User: The target is the 50S ribosomal protein L35Ae from Conexivisphaera calida: MGPSMRAIIVGYRRGPGKIYQDVALVRVLSWDRSTDLRGWNVVAVDAKGNRYEGIVIRRHGNGDVVRVRFKPNLPGQMIGHPVDMQPGPNMKAN

The starting design is an 87-residue minibinder: DKELEELLERFAKLFGEERYEEIEREAKEYGENKADFLEDLTEYIYDYLKENGKISENYYESKIEEIESASDEELLEIFEEALKEAQ

Predicted complex (target, then binder):
């Protein structure tokens, strides 16, 4: 089984006077922080089966949180939902 | 770092102490480190310049890309440049 990680959507990235609606903050569970997660795929599926795919942009802060750009944008009700993360198809494979 | 504090004071002078404190407070609330905070300030400046017609959309987009790929040391340099452009 290749490396995969579980994570939880904890919110959206915010800036001064704005919310980045395409960028979610995702807390990675059991991340040892030695693995660079940039470019990893993140998949969220809602209760109706709608699929949202994202790519990790970079770390957020000094803890276990990363920024993930999703397409389409995550709806606010996905905050708090678990997601699965894995290396991207074109990452590190080459 | 005294150089960083001087740059932060310049930001507050240009955009207002209340605005600076709001940005800082939100950054802490969202678990941002120092580099994340500098990124927020720097993007705020370029958003301001674009919204006020001081820079082109192409220039704005190139600076946002530069900021997103910057190292911590490069980000500090970009922040100082942004302050000069806003002055």
């Amino acid at each position: 089984m290749g490396p995969s990680m579980r994570a939880i959507i904890v919110g959206y990235r915010r800036g001064p006077g704005k919310i980045y609606q395409d960028v979610a903050l995702v807390r990675v569970l059991s991340w040892d922080r030695s693995t660079d997660l940039r470019g990893w795929n993140v998949v969220a599926v809602d209760a109706k089966g709608n699929r949202y795919e994202g790519i990790v942009i970079r770390r957020h802060g000094n803890g276990d949180v990363v920024r993930v750009r999703f397409k389409p944008n995550l709806p606010g009700q996905m905050i708090g939902h678990p997601v699965d993360m894995q290396p991207g198809p074109n990452m590190k494979a080459n | 770092d005294k150089e960083l504090e001087e740059l932060l004071e310049r930001f507050a002078k240009l955009f207002g102490e209340e605005r600076y404190e709001e940005i800082e407070r939100e950054a802490k609330e969202y678990g941002e480190n120092k580099a994340d905070f500098l990124e927020d300030l720097t993007e705020y400046i370029y958003d301001y310049l674009k919204e006020n017609g001081k820079i082109s959309e192409n220039y704005y987009e190139s600076k946002i890309e530069e900021i997103e790929s910057a190292s911590d040391e490069e980000l500090l340099e970009i922040f100082e440049e942004a302050l000069k452009e806003a002055q």

How does it sit on the target?

Expert: The binder is helical, and the model cannot place it on the target with confidence. All structures and binding effects here are inferred by computation, not observed. Each variant is compared with the baseline, the best design so far, and every replacement is in the binder.

User: What does E26Y do, in helix 2?

Expert: Predicted binding is essentially unchanged. An aromatic ring replaces an acid, but the binder still has no reliable placement, and the baseline stays.

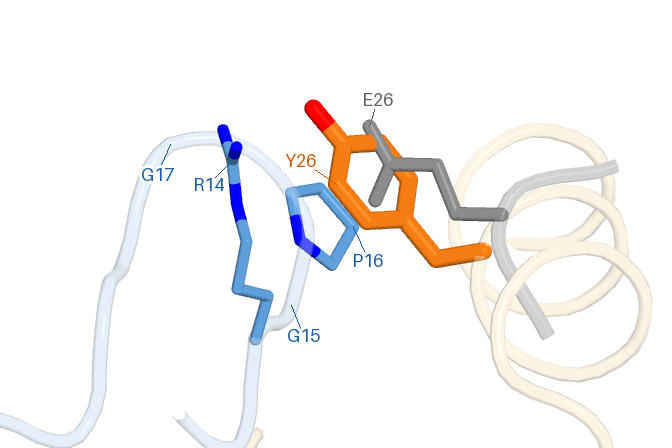
E26Y near target R14, G15, P16 and G17, with the old side chain gray, the new one orange and target residues blue. Only one of the repeated predictions is pictured each time, with dashes for its possible hydrogen bonds; the discussion ignores those that don't recur across predictions.

User: And E39Y with E43L, in helix 3?

Expert: The pair is predicted to impair binding and is dropped. Two acids give way to greasier side chains, but with neither design dependably docked, contacts cannot explain the loss.

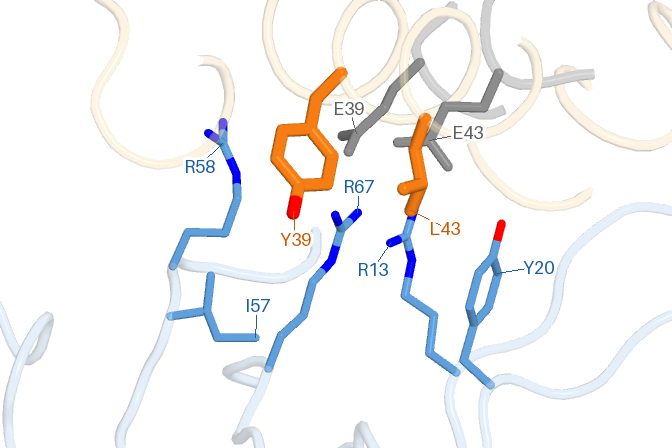
E39Y and E43L with target R13, Y20, I57, R58 and R67.

User: What about D36E, in the same helix?

Expert: The predicted effect is neutral. The longer acid does rest against target R58, where D36 had no definable contact, but this brings no clear gain and is not kept.

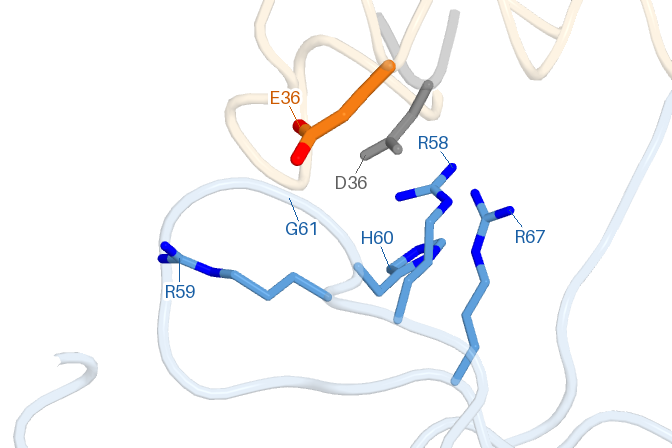
D36E beside target R58, R59, H60, G61 and R67.

User: How does D47Q fare, further along helix 3?

Expert: Predicted binding is about the same. Trading the acid for an amide leaves the placement unresolved, so D47 stays.

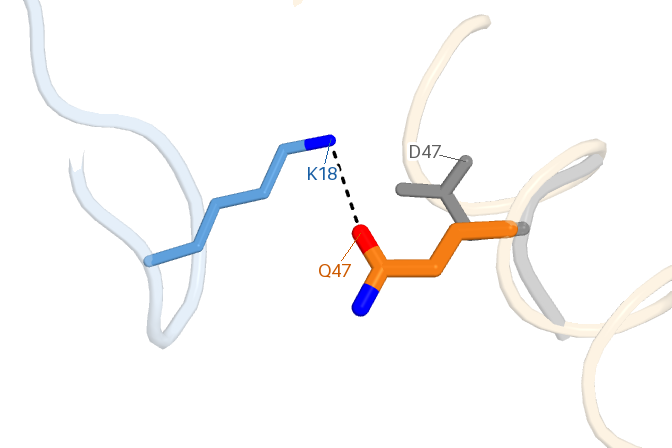
D47Q and target K18.

User: And G31L, in the loop before helix 3?

Expert: The variant is about as likely to bind as the baseline, by the model. Its position on the target remains uncertain, and the leucine is not adopted.

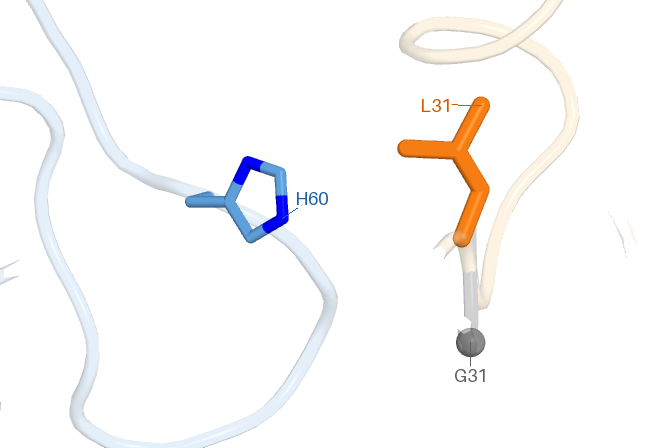
G31L near target H60, with the old binder laid onto the new pose.

User: What does D47S do?

Expert: Again, predicted binding hardly changes. A small hydroxyl side chain settles the docking no better than glutamine does, and the baseline stands.

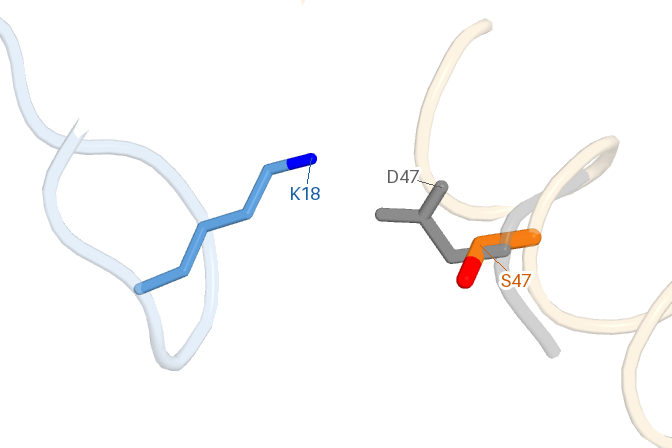
D47S and target K18.

User: And Y30K, in the loop?

Expert: Predicted binding is weaker. A flexible, positive side chain replaces the ring, though without a trustworthy pose the cause is unclear. Y30 stays.

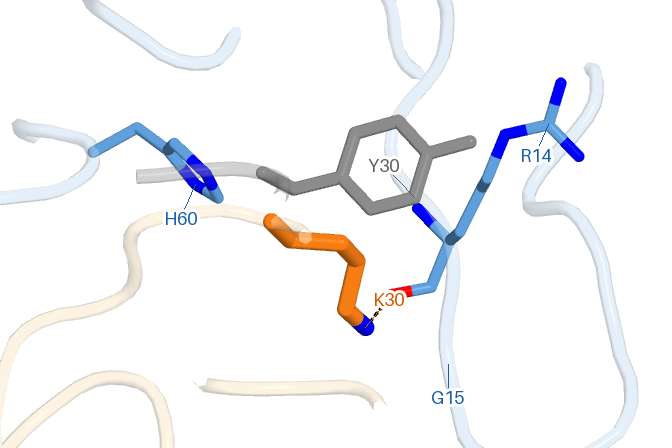
Y30K with target R14, G15 and H60.

User: What happens with D36Q?

Expert: It is predicted to improve binding greatly, and becomes the baseline. The binder now docks in a defined way, with Q36 lying against target H60 and R67 and hydrogen bonding to the backbone of target G61. Glutamate has similar length but gives no gain, so the amide probably matters: unlike a carboxylate, it can donate a hydrogen bond.

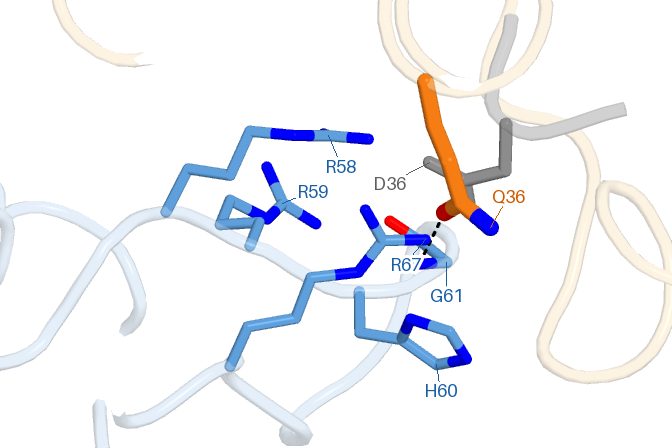
D36Q beside target R58, R59, H60, G61 and R67.

User: What about Y30E together with S69M, in helix 4?

Expert: Predicted binding is sharply reduced, and both are discarded. In the baseline, binder Y30 nestles against target L25, H60 and V65 and shares a backbone hydrogen bond with target N62, while binder S69 has no consistent partner. The variant loses its defined pose. Removing the ring is the likelier cause, though the pair cannot show that.

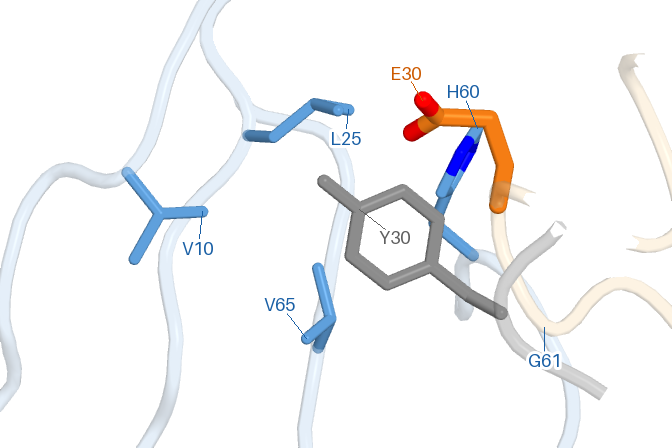
Y30E with target V10, L25, H60, G61 and V65, the variant laid onto the earlier design's pose.

User: And E43Q, in helix 3?

Expert: The predicted effect is positive, and Q43 joins the baseline. E43 forms a salt bridge with target R13, whereas Q43 hydrogen bonds to it and lies against both R13 and target Y20. Binder A70 also gains a backbone hydrogen bond to target R58. The closer fit apparently outweighs the lost charge pairing.

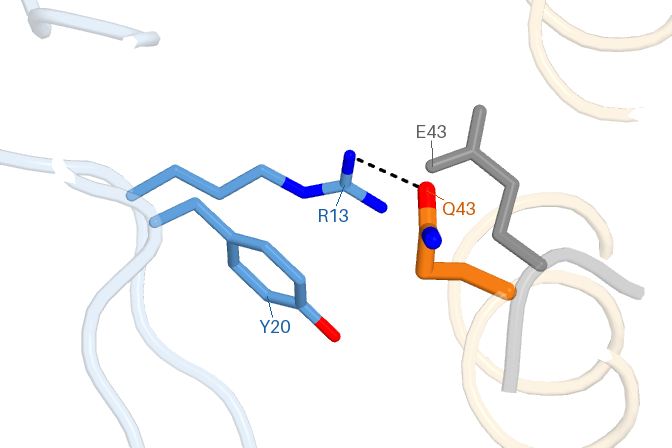
E43Q with target R13 and Y20.

User: How do Y30R and E32N do, both in the loop?

Expert: This variant is much less likely to bind, by the model, and is set aside. Confidence in the pose disappears, along with the ring's contacts and the backbone hydrogen bonds from binder Y30 and E32 to target N62. The pair also adds net positive charge near an arginine-rich surface, but neither replacement can be singled out.

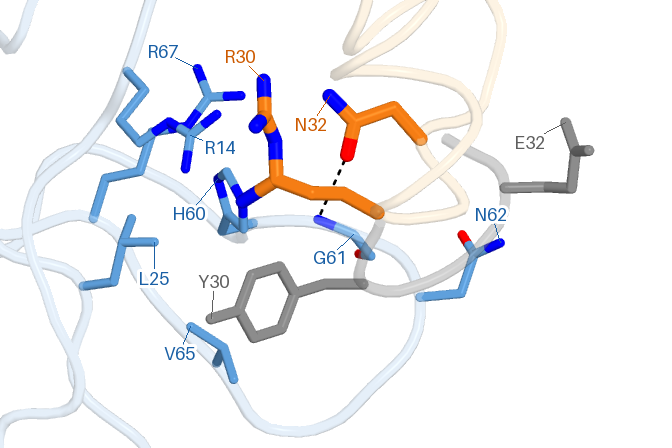
Y30R and E32N with target R14, L25, H60, G61, N62, V65 and R67.

User: What does D47L do?

Expert: It is predicted to impair binding severely, so D47 stays. The aspartate makes a salt bridge with target K18 and hydrogen bonds to and leans on target Y20, while leucine only grazes them. Binder E51 also loses its salt bridge to K18, and binder Q43 its close fit against target R13 and Y20. This spot seems to need a polar partner. The neutral results for glutamine and serine come from a baseline with no settled interface to lose.

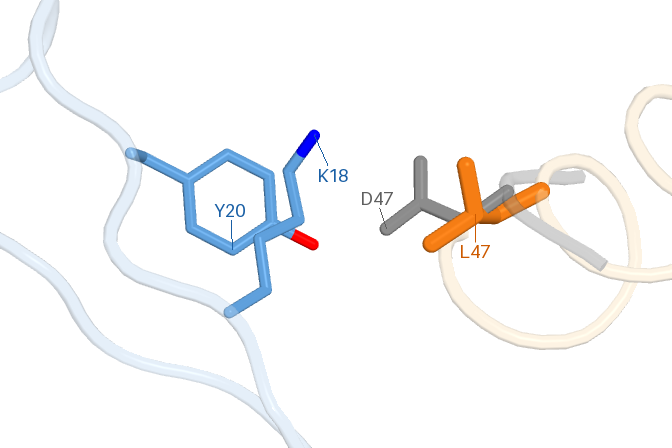
D47L with target K18 and Y20.

User: And Y30E alone?

Expert: Predicted binding is far weaker, and the tyrosine is retained. E30 touches and hydrogen bonds to target H60 and keeps the backbone bond to target N62, but loses target L25 and V65. Binder E32 gives up N62 for a salt bridge with target R67, and binder N33 loses target G61, which binder Q36 now rests against. The new contacts do not appear to make up for a ring covering a hydrophobic patch, which also fits the losses with lysine and arginine.

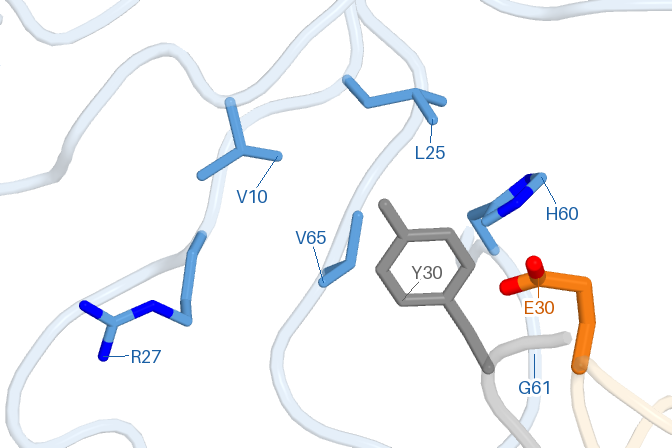
Y30E with target V10, L25, R27, H60, G61 and V65.

User: What about E26K with E39W?

Expert: The predicted effect is strongly negative, and neither is kept. In the baseline, binder E26 only brushes target R14, but binder E39 lies against target R58 and forms salt bridges with it and target R67. The variant has no dependable pose. Losing those bridges is a plausible cause, though the added lysine may contribute.

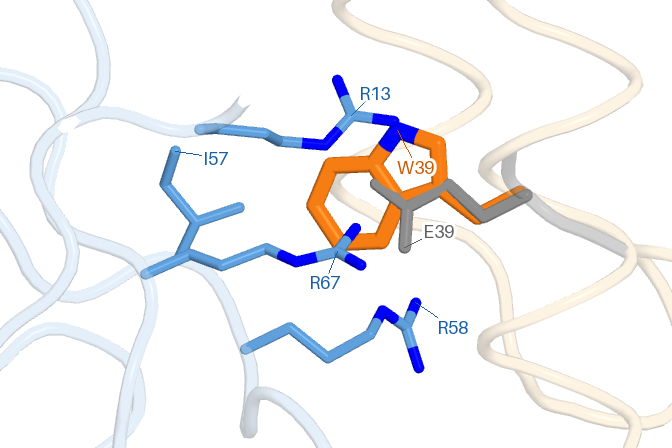
E39W with target R13, I57, R58 and R67.

User: And E32R, back in the loop?

Expert: Predicted binding is greatly reduced, so E32 stays. Its hydrogen bond to target N62 uses the backbone, which arginine also has, yet the docking becomes uncertain. Reversing the charge near target R67 may be the problem.

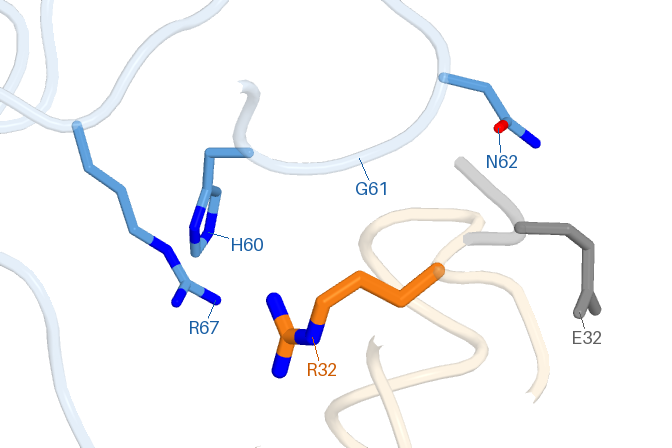
E32R with target H60, G61, N62 and R67.

User: How does E22V fare, in helix 2?

Expert: Predicted binding is effectively unchanged. Glutamate and valine both rest against target P16, suggesting that this contact needs no charge. The baseline keeps E22.

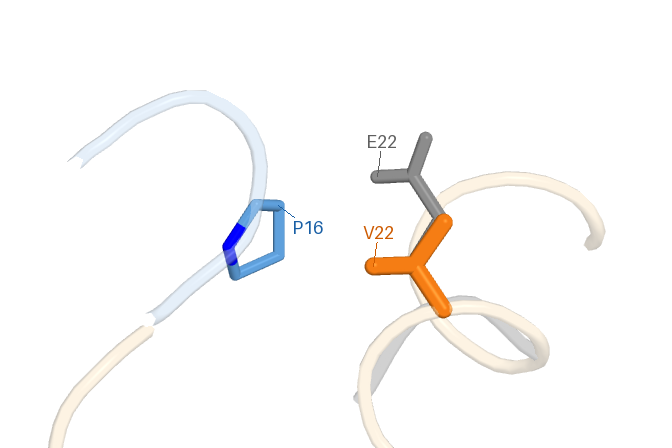
E22V and target P16.

User: What about E39D with E68D, in helices 3 and 4?

Expert: Together they are predicted to improve binding, and both enter the baseline. D39 keeps the contacts with target R58 and R67 and adds a salt bridge to target R13. D68 retains its contact with target I57, salt bridge to target R69 and backbone hydrogen bond to target R38, but loses the one to R58. Binder A70 gains a backbone bond to R38, and binder L75 settles against R58. Shorter acids may let the surfaces fit more closely, though the credit cannot be divided.

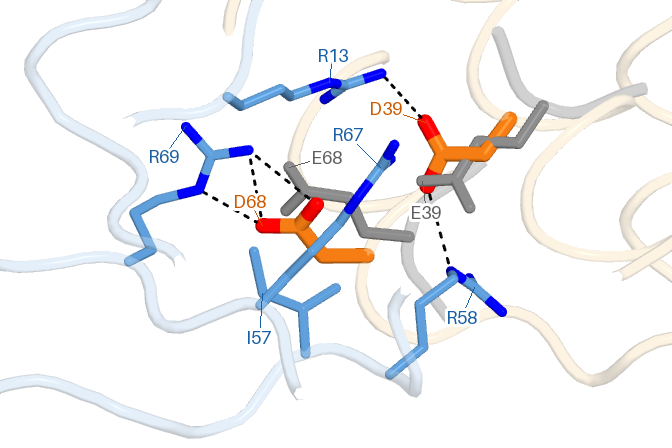
E39D and E68D with target R13, I57, R58, R67 and R69.

User: And G31M?

Expert: By the model, this variant is far less likely to bind, and G31 stays. Both residues barely reach the target, but the surroundings shift. Binder Y30 loses target V65 and its backbone bond to target N62, and binder R19 leaves target P16. New contacts from binder E29, Y30 and N33 to target N62, G61 and R59, respectively, do not compensate. Glycine may permit a loop shape that matters only once the binder docks, which would explain why G31L makes no difference earlier.

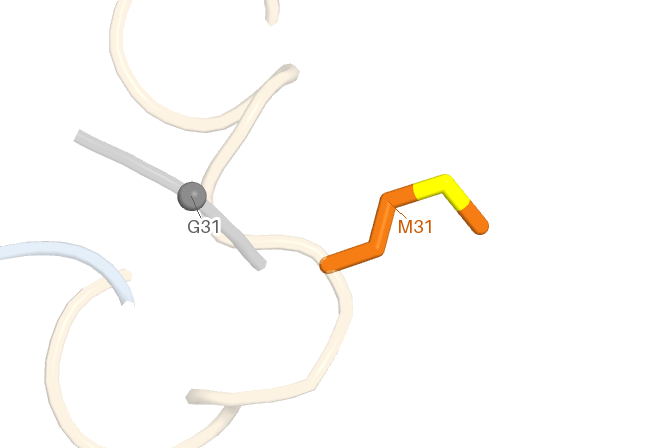
G31M, with the old binder laid onto the new pose and no target residue close enough to be drawn.

User: What does L75D do, in helix 5?

Expert: Predicted binding is much weaker, so L75 stays. Leucine rests against target R58, and aspartate forms a salt bridge with it instead. That contact alone does not explain the loss. Perhaps the leucine's nonpolar surface is worth more, or helps hold the binder's helices together.

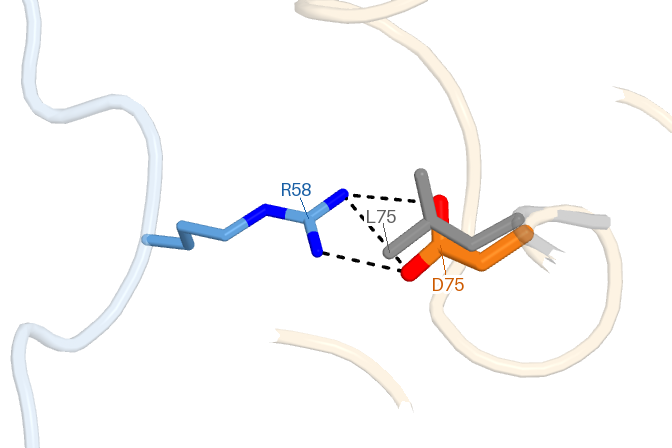
L75D and target R58.

User: Which design is best overall?

Expert: The one carrying D36Q, E39D, E43Q and E68D. Its predicted binding is far stronger than the starting design's, and its modelled interface is confident.

Its sequence is: DKELEELLERFAKLFGEERYEEIEREAKEYGENKAQFLDDLTQYIYDYLKENGKISENYYESKIEEIDSASDEELLEIFEEALKEAQ

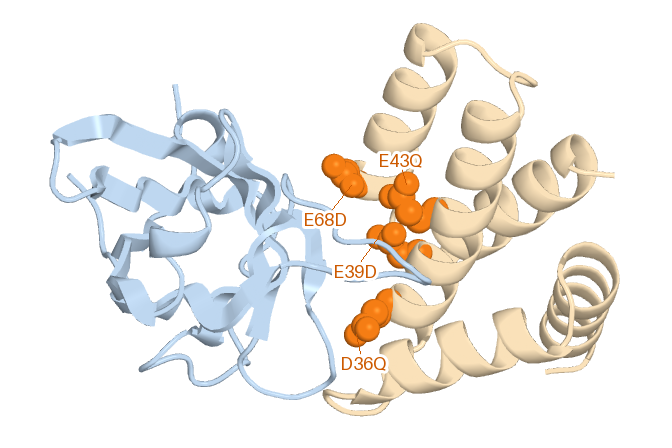
The whole final complex, with the target pale blue, the binder pale orange and side chains that differ from the start as orange spheres.

User: What does this target want from a binder?

Expert: The predictions favor acids facing its positive strands and loops. Binder D39 and D40 pair with target R13 and R67, and D39 also with target R58. Binder D47 and E51 meet target K18, binder D68 meets target R69, and binder E29 meets target R14.

Between these, they favor neutral amides: binder Q36 at target H60, G61 and R67, and binder Q43 at target R13 and Y20. They also favor nonpolar contact, with binder Y30 against target H60 and V65, and binder L75 against target R58. Helix 2 covers target P16, where position 22 tolerates valine.

Backbone hydrogen bonds complete the fit, from the binder's 30–32 loop to target N62 and from binder I67, D68 and A70 to the target's R38 and R58 region. Keeping binder G31 and E32 appears to preserve that loop's fit.

The predictions argue against charged residues at binder position 30, methionine at 31, arginine at 32, leucine at 47, aspartate at 75 and, from paired replacements only, bulky aromatics at 39. Even on this positive surface, they do not favor a salt bridge gained at the cost of a well-fitted neutral side chain.